Designing a nanobody against a DUF559 domain-containing protein

The target, a DUF559 domain-containing protein from Salipiger: MRQSFFQTYDARILRQVPTPAEAQLWQALRRRQLGGAKFRRQAPVGPWLLPFVCARARLAVVLYDDATVRAEAQEMHSGLRARGWRVLWLAEDAVCADPAGALTTIEEALNND

The starting nanobody: EVQLVESGGGVVQPGGSLRLSCVASRIPLFVLEIAWYRQTPGNQRDWLATIDIFDEQKYADSVKGRFTVSRDNAKNTVYLQMNSLRPEDTALYYCRDEDIFYWGQGTLVTVSS

Residues are numbered sequentially along each chain, without an antibody numbering scheme. The site on the target includes a helical stretch bearing Arg70, Gln74, His77 and Arg81, strand residues Tyr64 and Arg86 to Trp89, and another helical stretch bearing Thr105, Glu108 and Asn112.

Nothing here is measured: all structures and outcomes are computed predictions. Each mutant is made from, and compared with, the best design so far, called the reference.

Where does E33D/K58E/I100L land relative to the starting design? Prediction: Below it. In the reference, CDR1's Glu33 forms a salt bridge with target Arg81, CDR3's Ile100 rests on target Leu88, and CDR2's Lys58 has no lasting contact. The mutant cannot be placed confidently, so no single substitution can be blamed.

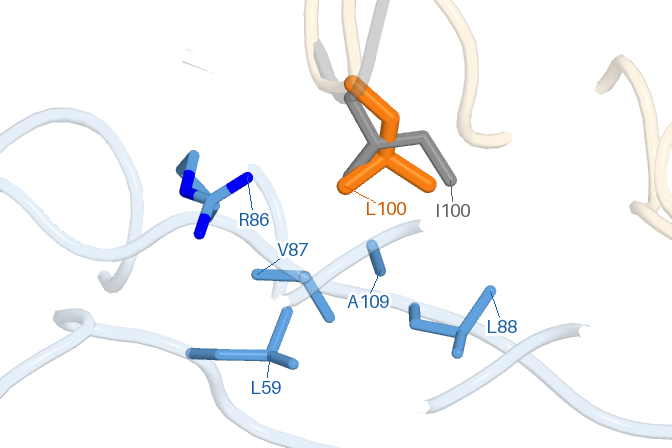
I100L near target Val87, Leu88 and Ala109, with the old side chain gray, the new one orange and target residues blue. These views use one predicted model apiece and draw its polar contacts as dashes; the text goes by what most predictions agree on, which may be fewer bonds.

Would F30G/V31F/E33D make the binder better? Prediction: Probably not; it looks worse. In CDR1, Phe30 lies against target Arg70 and Gln74, and Val31 against target Ala73, Gln74, His77 and Trp89. Glycine removes a ring and loosens the backbone, a plausible cost, but the substitutions come together and yield no reliable pose.

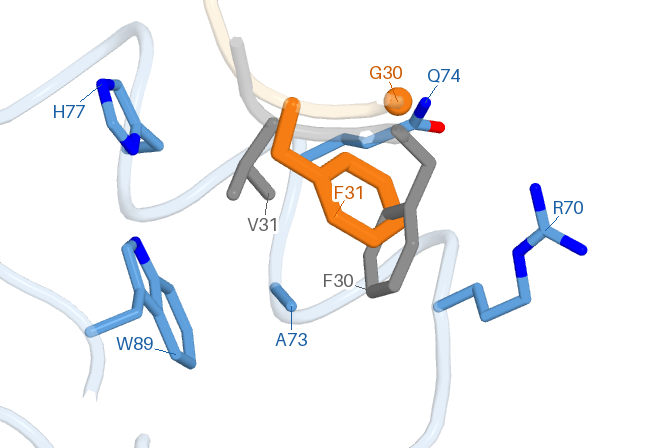
V31F and F30G laid onto the reference pose, near target Arg70, Gln74 and Trp89.

Does F30L leave the target bound more firmly? Prediction: No, less firmly. This substitution alone makes the placement uncertain. Branched leucine may be a poor stand-in for a flat ring along target Arg70 and Gln74.

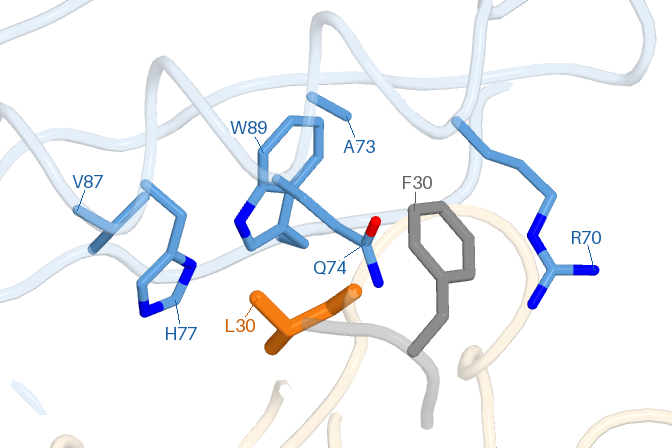
F30L laid onto the reference pose, near target Arg70 and Gln74.

Where does R26H/P28L/E98W land? Prediction: Below the reference. CDR1's Pro28 sits against target Tyr64 and Trp89, its neighbor Arg26 skims the same patch, and CDR3's Glu98 grazes target Arg81. No dependable complex emerges to show which change matters.

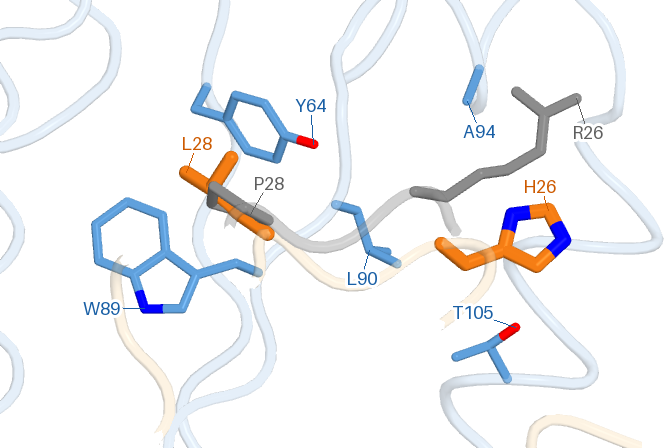
P28L and R26H near target Tyr64, Trp89 and Leu90.

Would D99Y improve the binder? Prediction: Probably not; it looks worse. CDR3's Asp99 hydrogen-bonds to target His77 and forms a salt bridge with target Arg81. Tyrosine is bulky and neutral, and the missing charge may explain why the mutant finds no clear pose.

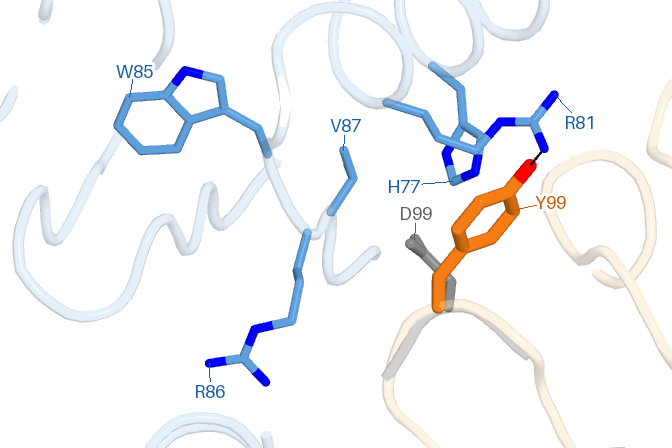
D99Y near target His77 and Arg81.

Does V31F by itself tighten the hold on the target? Prediction: Yes, it binds more firmly. CDR1's Phe31 gives up valine's packing on target Gln74 and His77 but reaches target Tyr64, while keeping Ala73, Trp89 and a backbone hydrogen bond to His77. A ring probably suits this aromatic patch better than a short branch does. This mutant becomes the reference.

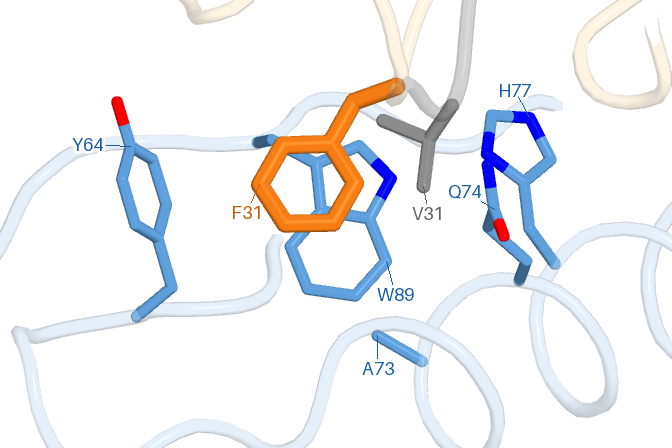
V31F near target Tyr64, Ala73, His77 and Trp89.

Where does D99M land? Prediction: Far below the reference. Binder Asp99 now hydrogen-bonds to the backbone of target Val87 as well as engaging His77 and Arg81. Flexible methionine also leaves the pose unresolved, suggesting that the polar, charged group matters and bulk is not the only problem.

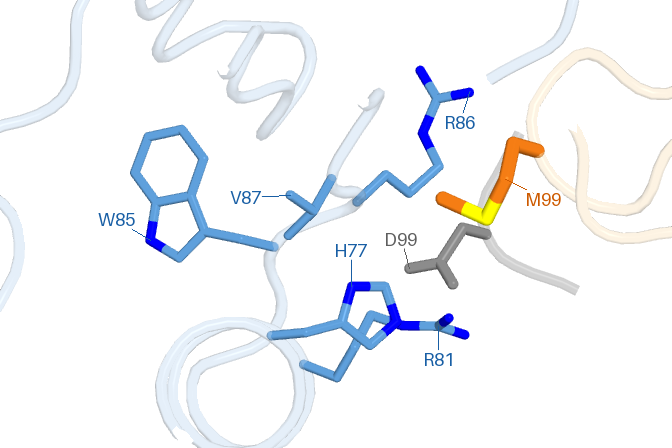
D99M near target His77, Arg81 and Val87.

Would D99M/F101Q make the binder better? Prediction: Probably not; it looks far worse. Besides losing Asp99, CDR3 loses Phe101, which leans on target Arg86 and Asn112. The placement is again unreliable, and D99M alone could account for that.

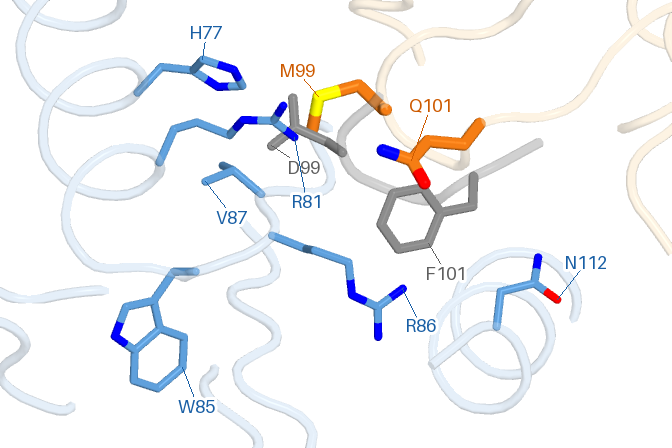
D99M and F101Q near target Arg81, Arg86 and Asn112.

Does F54Y/D99T/Y102S bind the target more firmly? Prediction: No, much less firmly. CDR2's Phe54 covers target Gln74 and Ser78, and CDR3's Tyr102 hydrogen-bonds to target Thr105 and Glu108. Threonine at 99 is polar but cannot form a salt bridge. That makes it a suspect, though no trustworthy pose separates the effects.

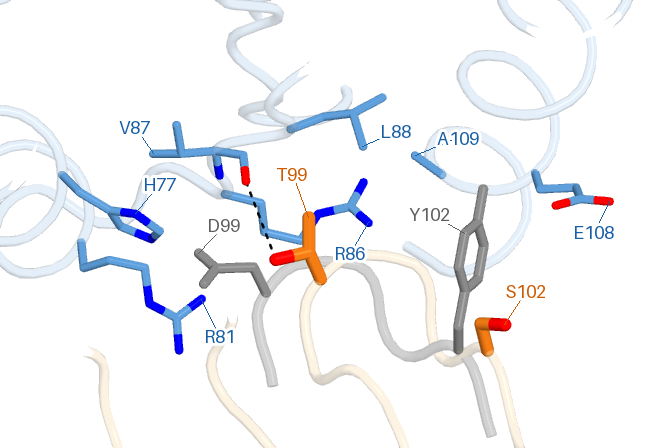
D99T and Y102S near target His77, Arg81 and Glu108.

Where does F30W/E33S/D99R land? Prediction: Far below the reference. The binder enlarges its ring beside target Arg70, loses both acids paired with target Arg81, and brings in a positive charge. Repulsion is plausible, but the mutant has no settled position in which to check it.

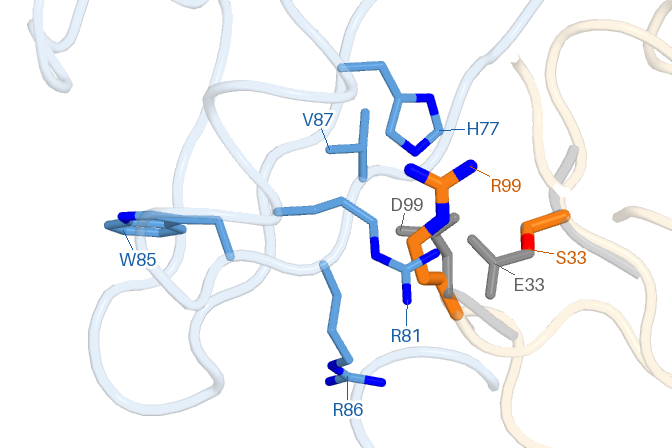
D99R and E33S laid onto the reference pose, near target His77 and Arg81.

Would F30R/F31L/I100F improve the binder? Prediction: Probably not; it looks far worse. CDR1 loses its rings against target Arg70, Tyr64 and Trp89, while a ring replaces CDR3's Ile100 beside target Leu88 and Ala109. Like charges or crowding could contribute, but the pose is too uncertain to say.

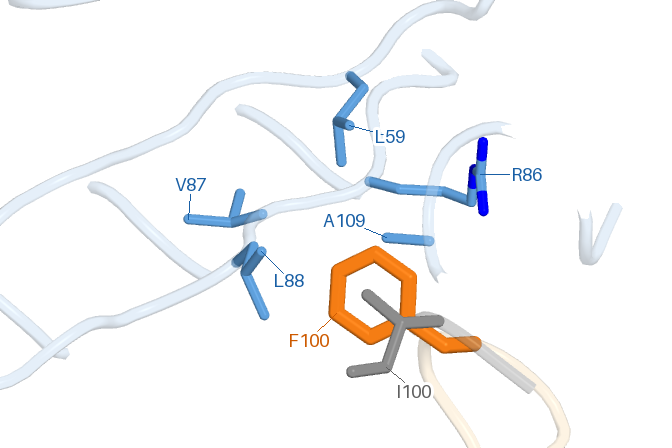
I100F near target Leu59, Leu88 and Ala109.

Does L32Y/I53F/I100L leave the target bound more firmly? Prediction: Yes, much more firmly. Where CDR1's Leu32 had no stable contact, Tyr32 lies against target His77 and Trp89 and hydrogen-bonds to the backbone of Val87 and Trp89. CDR2's Phe53 extends isoleucine's coverage of target Gln74 and His77 to Ser78 and Arg81. CDR3's Leu100 keeps a backbone hydrogen bond to target Asn112 but loses packing. The added aromatic contacts are a likely explanation, although neither ring is tested alone. All three substitutions enter the reference.

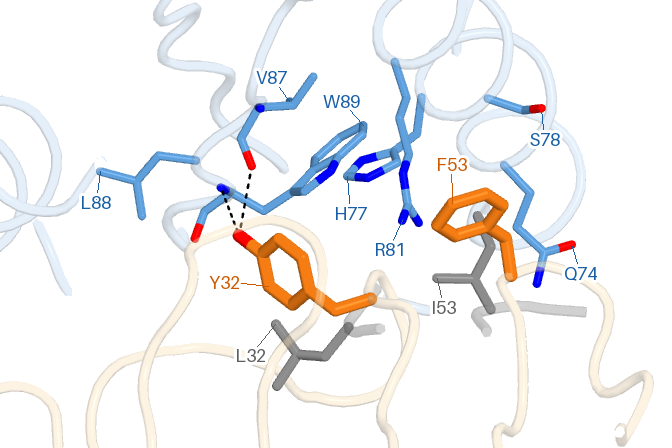
I53F and L32Y near target Gln74, His77, Arg81 and Trp89.

Where does F30M/F31Y/F101S land? Prediction: On par with the reference, which is kept. Binder Met30 still meets target Arg70, though it loses Tyr64 and Ala67, and binder Tyr31 stays on target Tyr64 and Trp89. Binder Ser101 retains a backbone hydrogen bond to target Asn112. In this setting, neither position 30 nor 101 seems to require a ring.

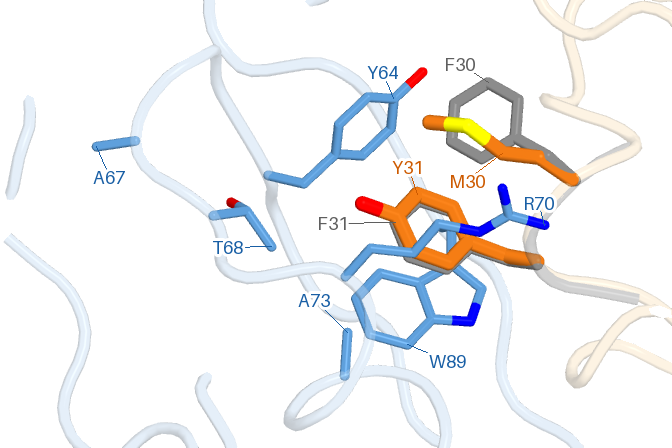
F31Y and F30M near target Tyr64, Arg70 and Trp89.

Would Y102W make the binder better? Prediction: Probably not; it looks unchanged. CDR3's Tyr102 now only brushes the target, whereas tryptophan settles against target Glu108 and Ala109. The added contact brings no clear gain, so the reference stays.

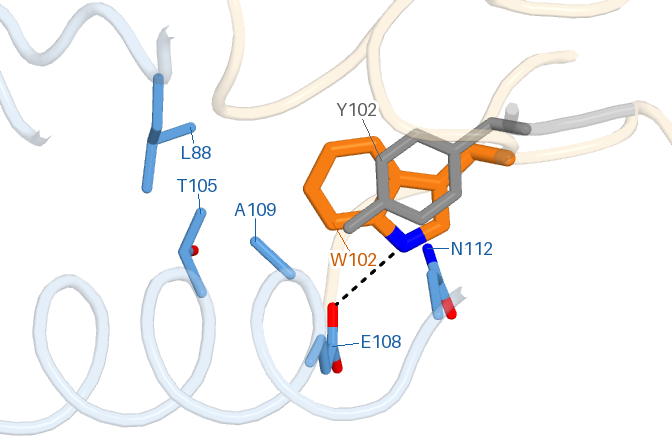
Y102W near target Thr105, Glu108 and Ala109.

Does P28L/Y102W strengthen binding? Prediction: Yes, the target is held more firmly. Binder Trp102 packs against target Thr105 and Glu108 and hydrogen-bonds to the latter, and binder Leu100 gains contact with target Val87 and Leu88. CDR1's Leu28 keeps proline's contact with target Tyr64 but loses Trp89. Since Y102W alone is neutral, P28L appears to help in this pairing, though its own contacts do not show why. Both carry forward.

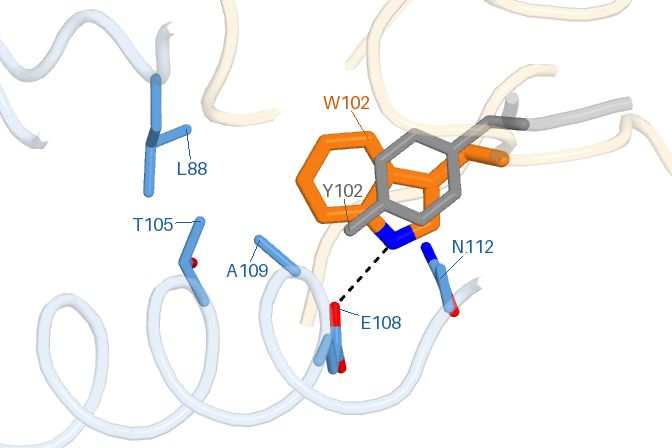
Y102W near target Leu88, Thr105 and Glu108.

Where does F53N/L100S/F101S land? Prediction: Far below the reference. Small polar side chains replace binder Phe53 on target His77, Ser78 and Arg81, binder Leu100 on target Val87 and Leu88, and binder Phe101 near the target's C-terminus. No convincing pose remains. F101S is tolerated in an earlier mutant, so lost packing at 53 or 100 is the likelier cause.

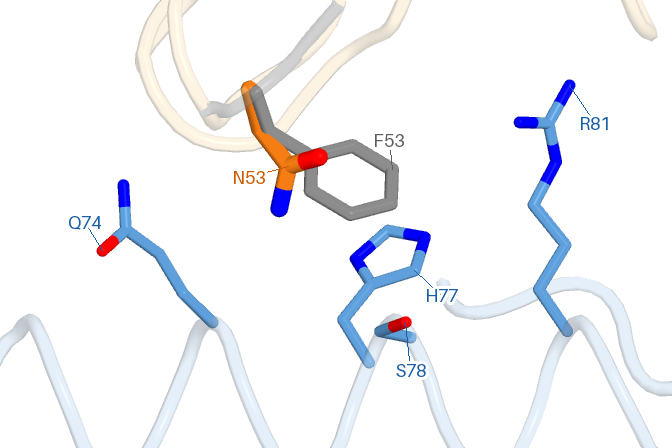
F53N laid onto the reference pose, near target Gln74, His77, Ser78 and Arg81.

Would E33D alone improve the binder? Prediction: Probably not; it looks unchanged. The shorter acid in CDR1 still reaches target Arg81 and preserves the salt bridge, while nearby contacts shuffle. The reference keeps Glu33.

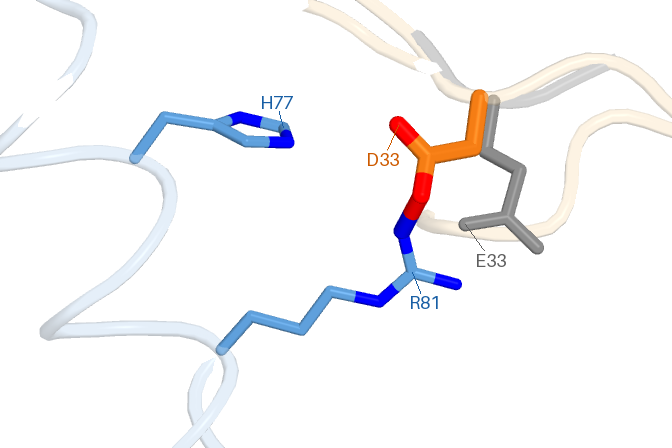
E33D near target His77 and Arg81.

Does E33D/F54L/F101G leave the target bound more firmly? Prediction: Yes, more firmly. Binder Asp33 maintains the bridge to target Arg81, CDR2's Leu54 keeps target Gln74 but lets go of Ser78, and CDR3's Gly101 only grazes target Asn112. These reduced contacts do not explain the gain. E33D alone is neutral, which points to the other substitutions or to the combination. This mutant becomes the reference.

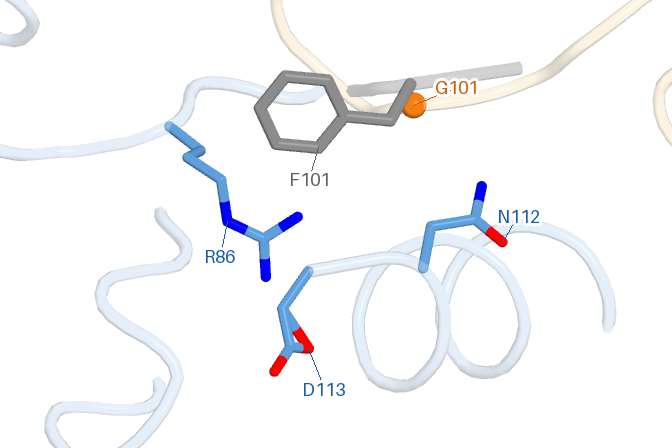
F101G near target Arg86, Asn112 and Asp113.

Where does W102Y land? Prediction: Far below the reference. Binder Tyr102 hydrogen-bonds to the backbone of target Thr105, but loses tryptophan's packing on Thr105 and Ala109 and its hydrogen bond to Glu108. Binder Asp99 also loses its bond to target His77, and binder Leu100 its contact with target Val87. The two rings were on par earlier, so CDR3 seems to depend on the larger one only after the intervening substitutions.

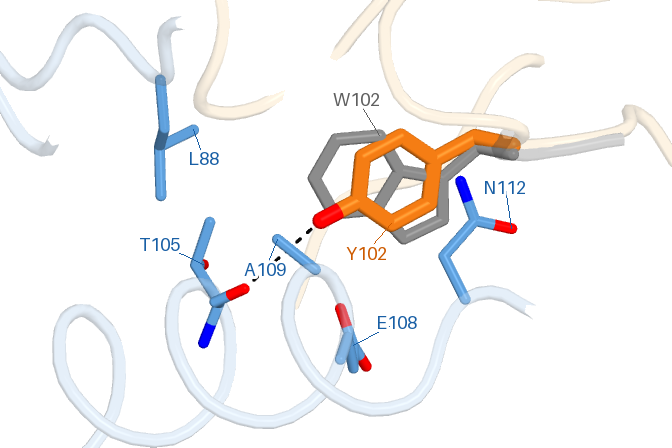
W102Y near target Thr105, Glu108 and Ala109.

The best design overall carries P28L/V31F/L32Y/E33D/I53F/F54L/I100L/F101G/Y102W. It is predicted to be far better than the start, with a confidently modelled interface.

Its sequence: EVQLVESGGGVVQPGGSLRLSCVASRILLFFYDIAWYRQTPGNQRDWLATIDFLDEQKYADSVKGRFTVSRDNAKNTVYLQMNSLRPEDTALYYCRDEDLGWWGQGTLVTVSS

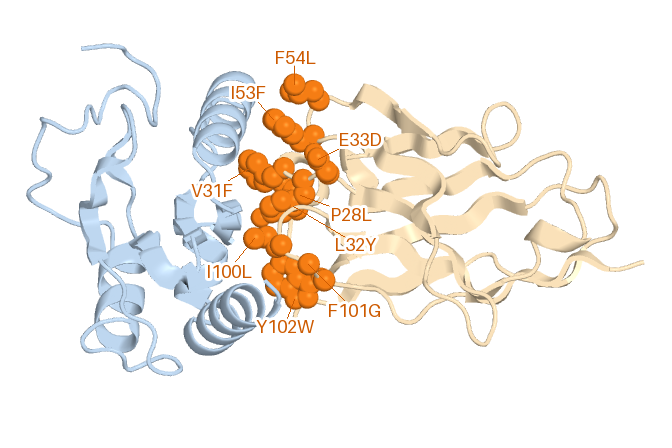
The final complex, with the target pale blue, the binder pale orange and side chains that differ from the start as orange spheres.

The predictions favor a binder that answers target Arg81 with acids: aspartate at 99, which also engages target His77, and aspartate or glutamate at 33. Around these they favor aromatic side chains, with phenylalanine or perhaps tyrosine at 31 against target Tyr64 and Trp89. Tyrosine at 32, reaching the target's strand backbone, and phenylalanine at 53, along its Gln74 to Arg81 helix, are supported as part of a joint change. Leucine at 28 paired with tryptophan at 102 is also favored, the tryptophan lying on target Thr105, Glu108 and Ala109. Leucine suits 100, beside target Val87 and Leu88, while 54 and 101 can do without rings.

The predictions argue against replacing Asp99 with a neutral or positive residue, putting leucine at 30, or returning 102 to tyrosine in the final design. Less certainly, they discourage small polar residues at 53 and 100. They also favor retesting substitutions as the binder changes, since one that is neutral in one design can matter greatly in another.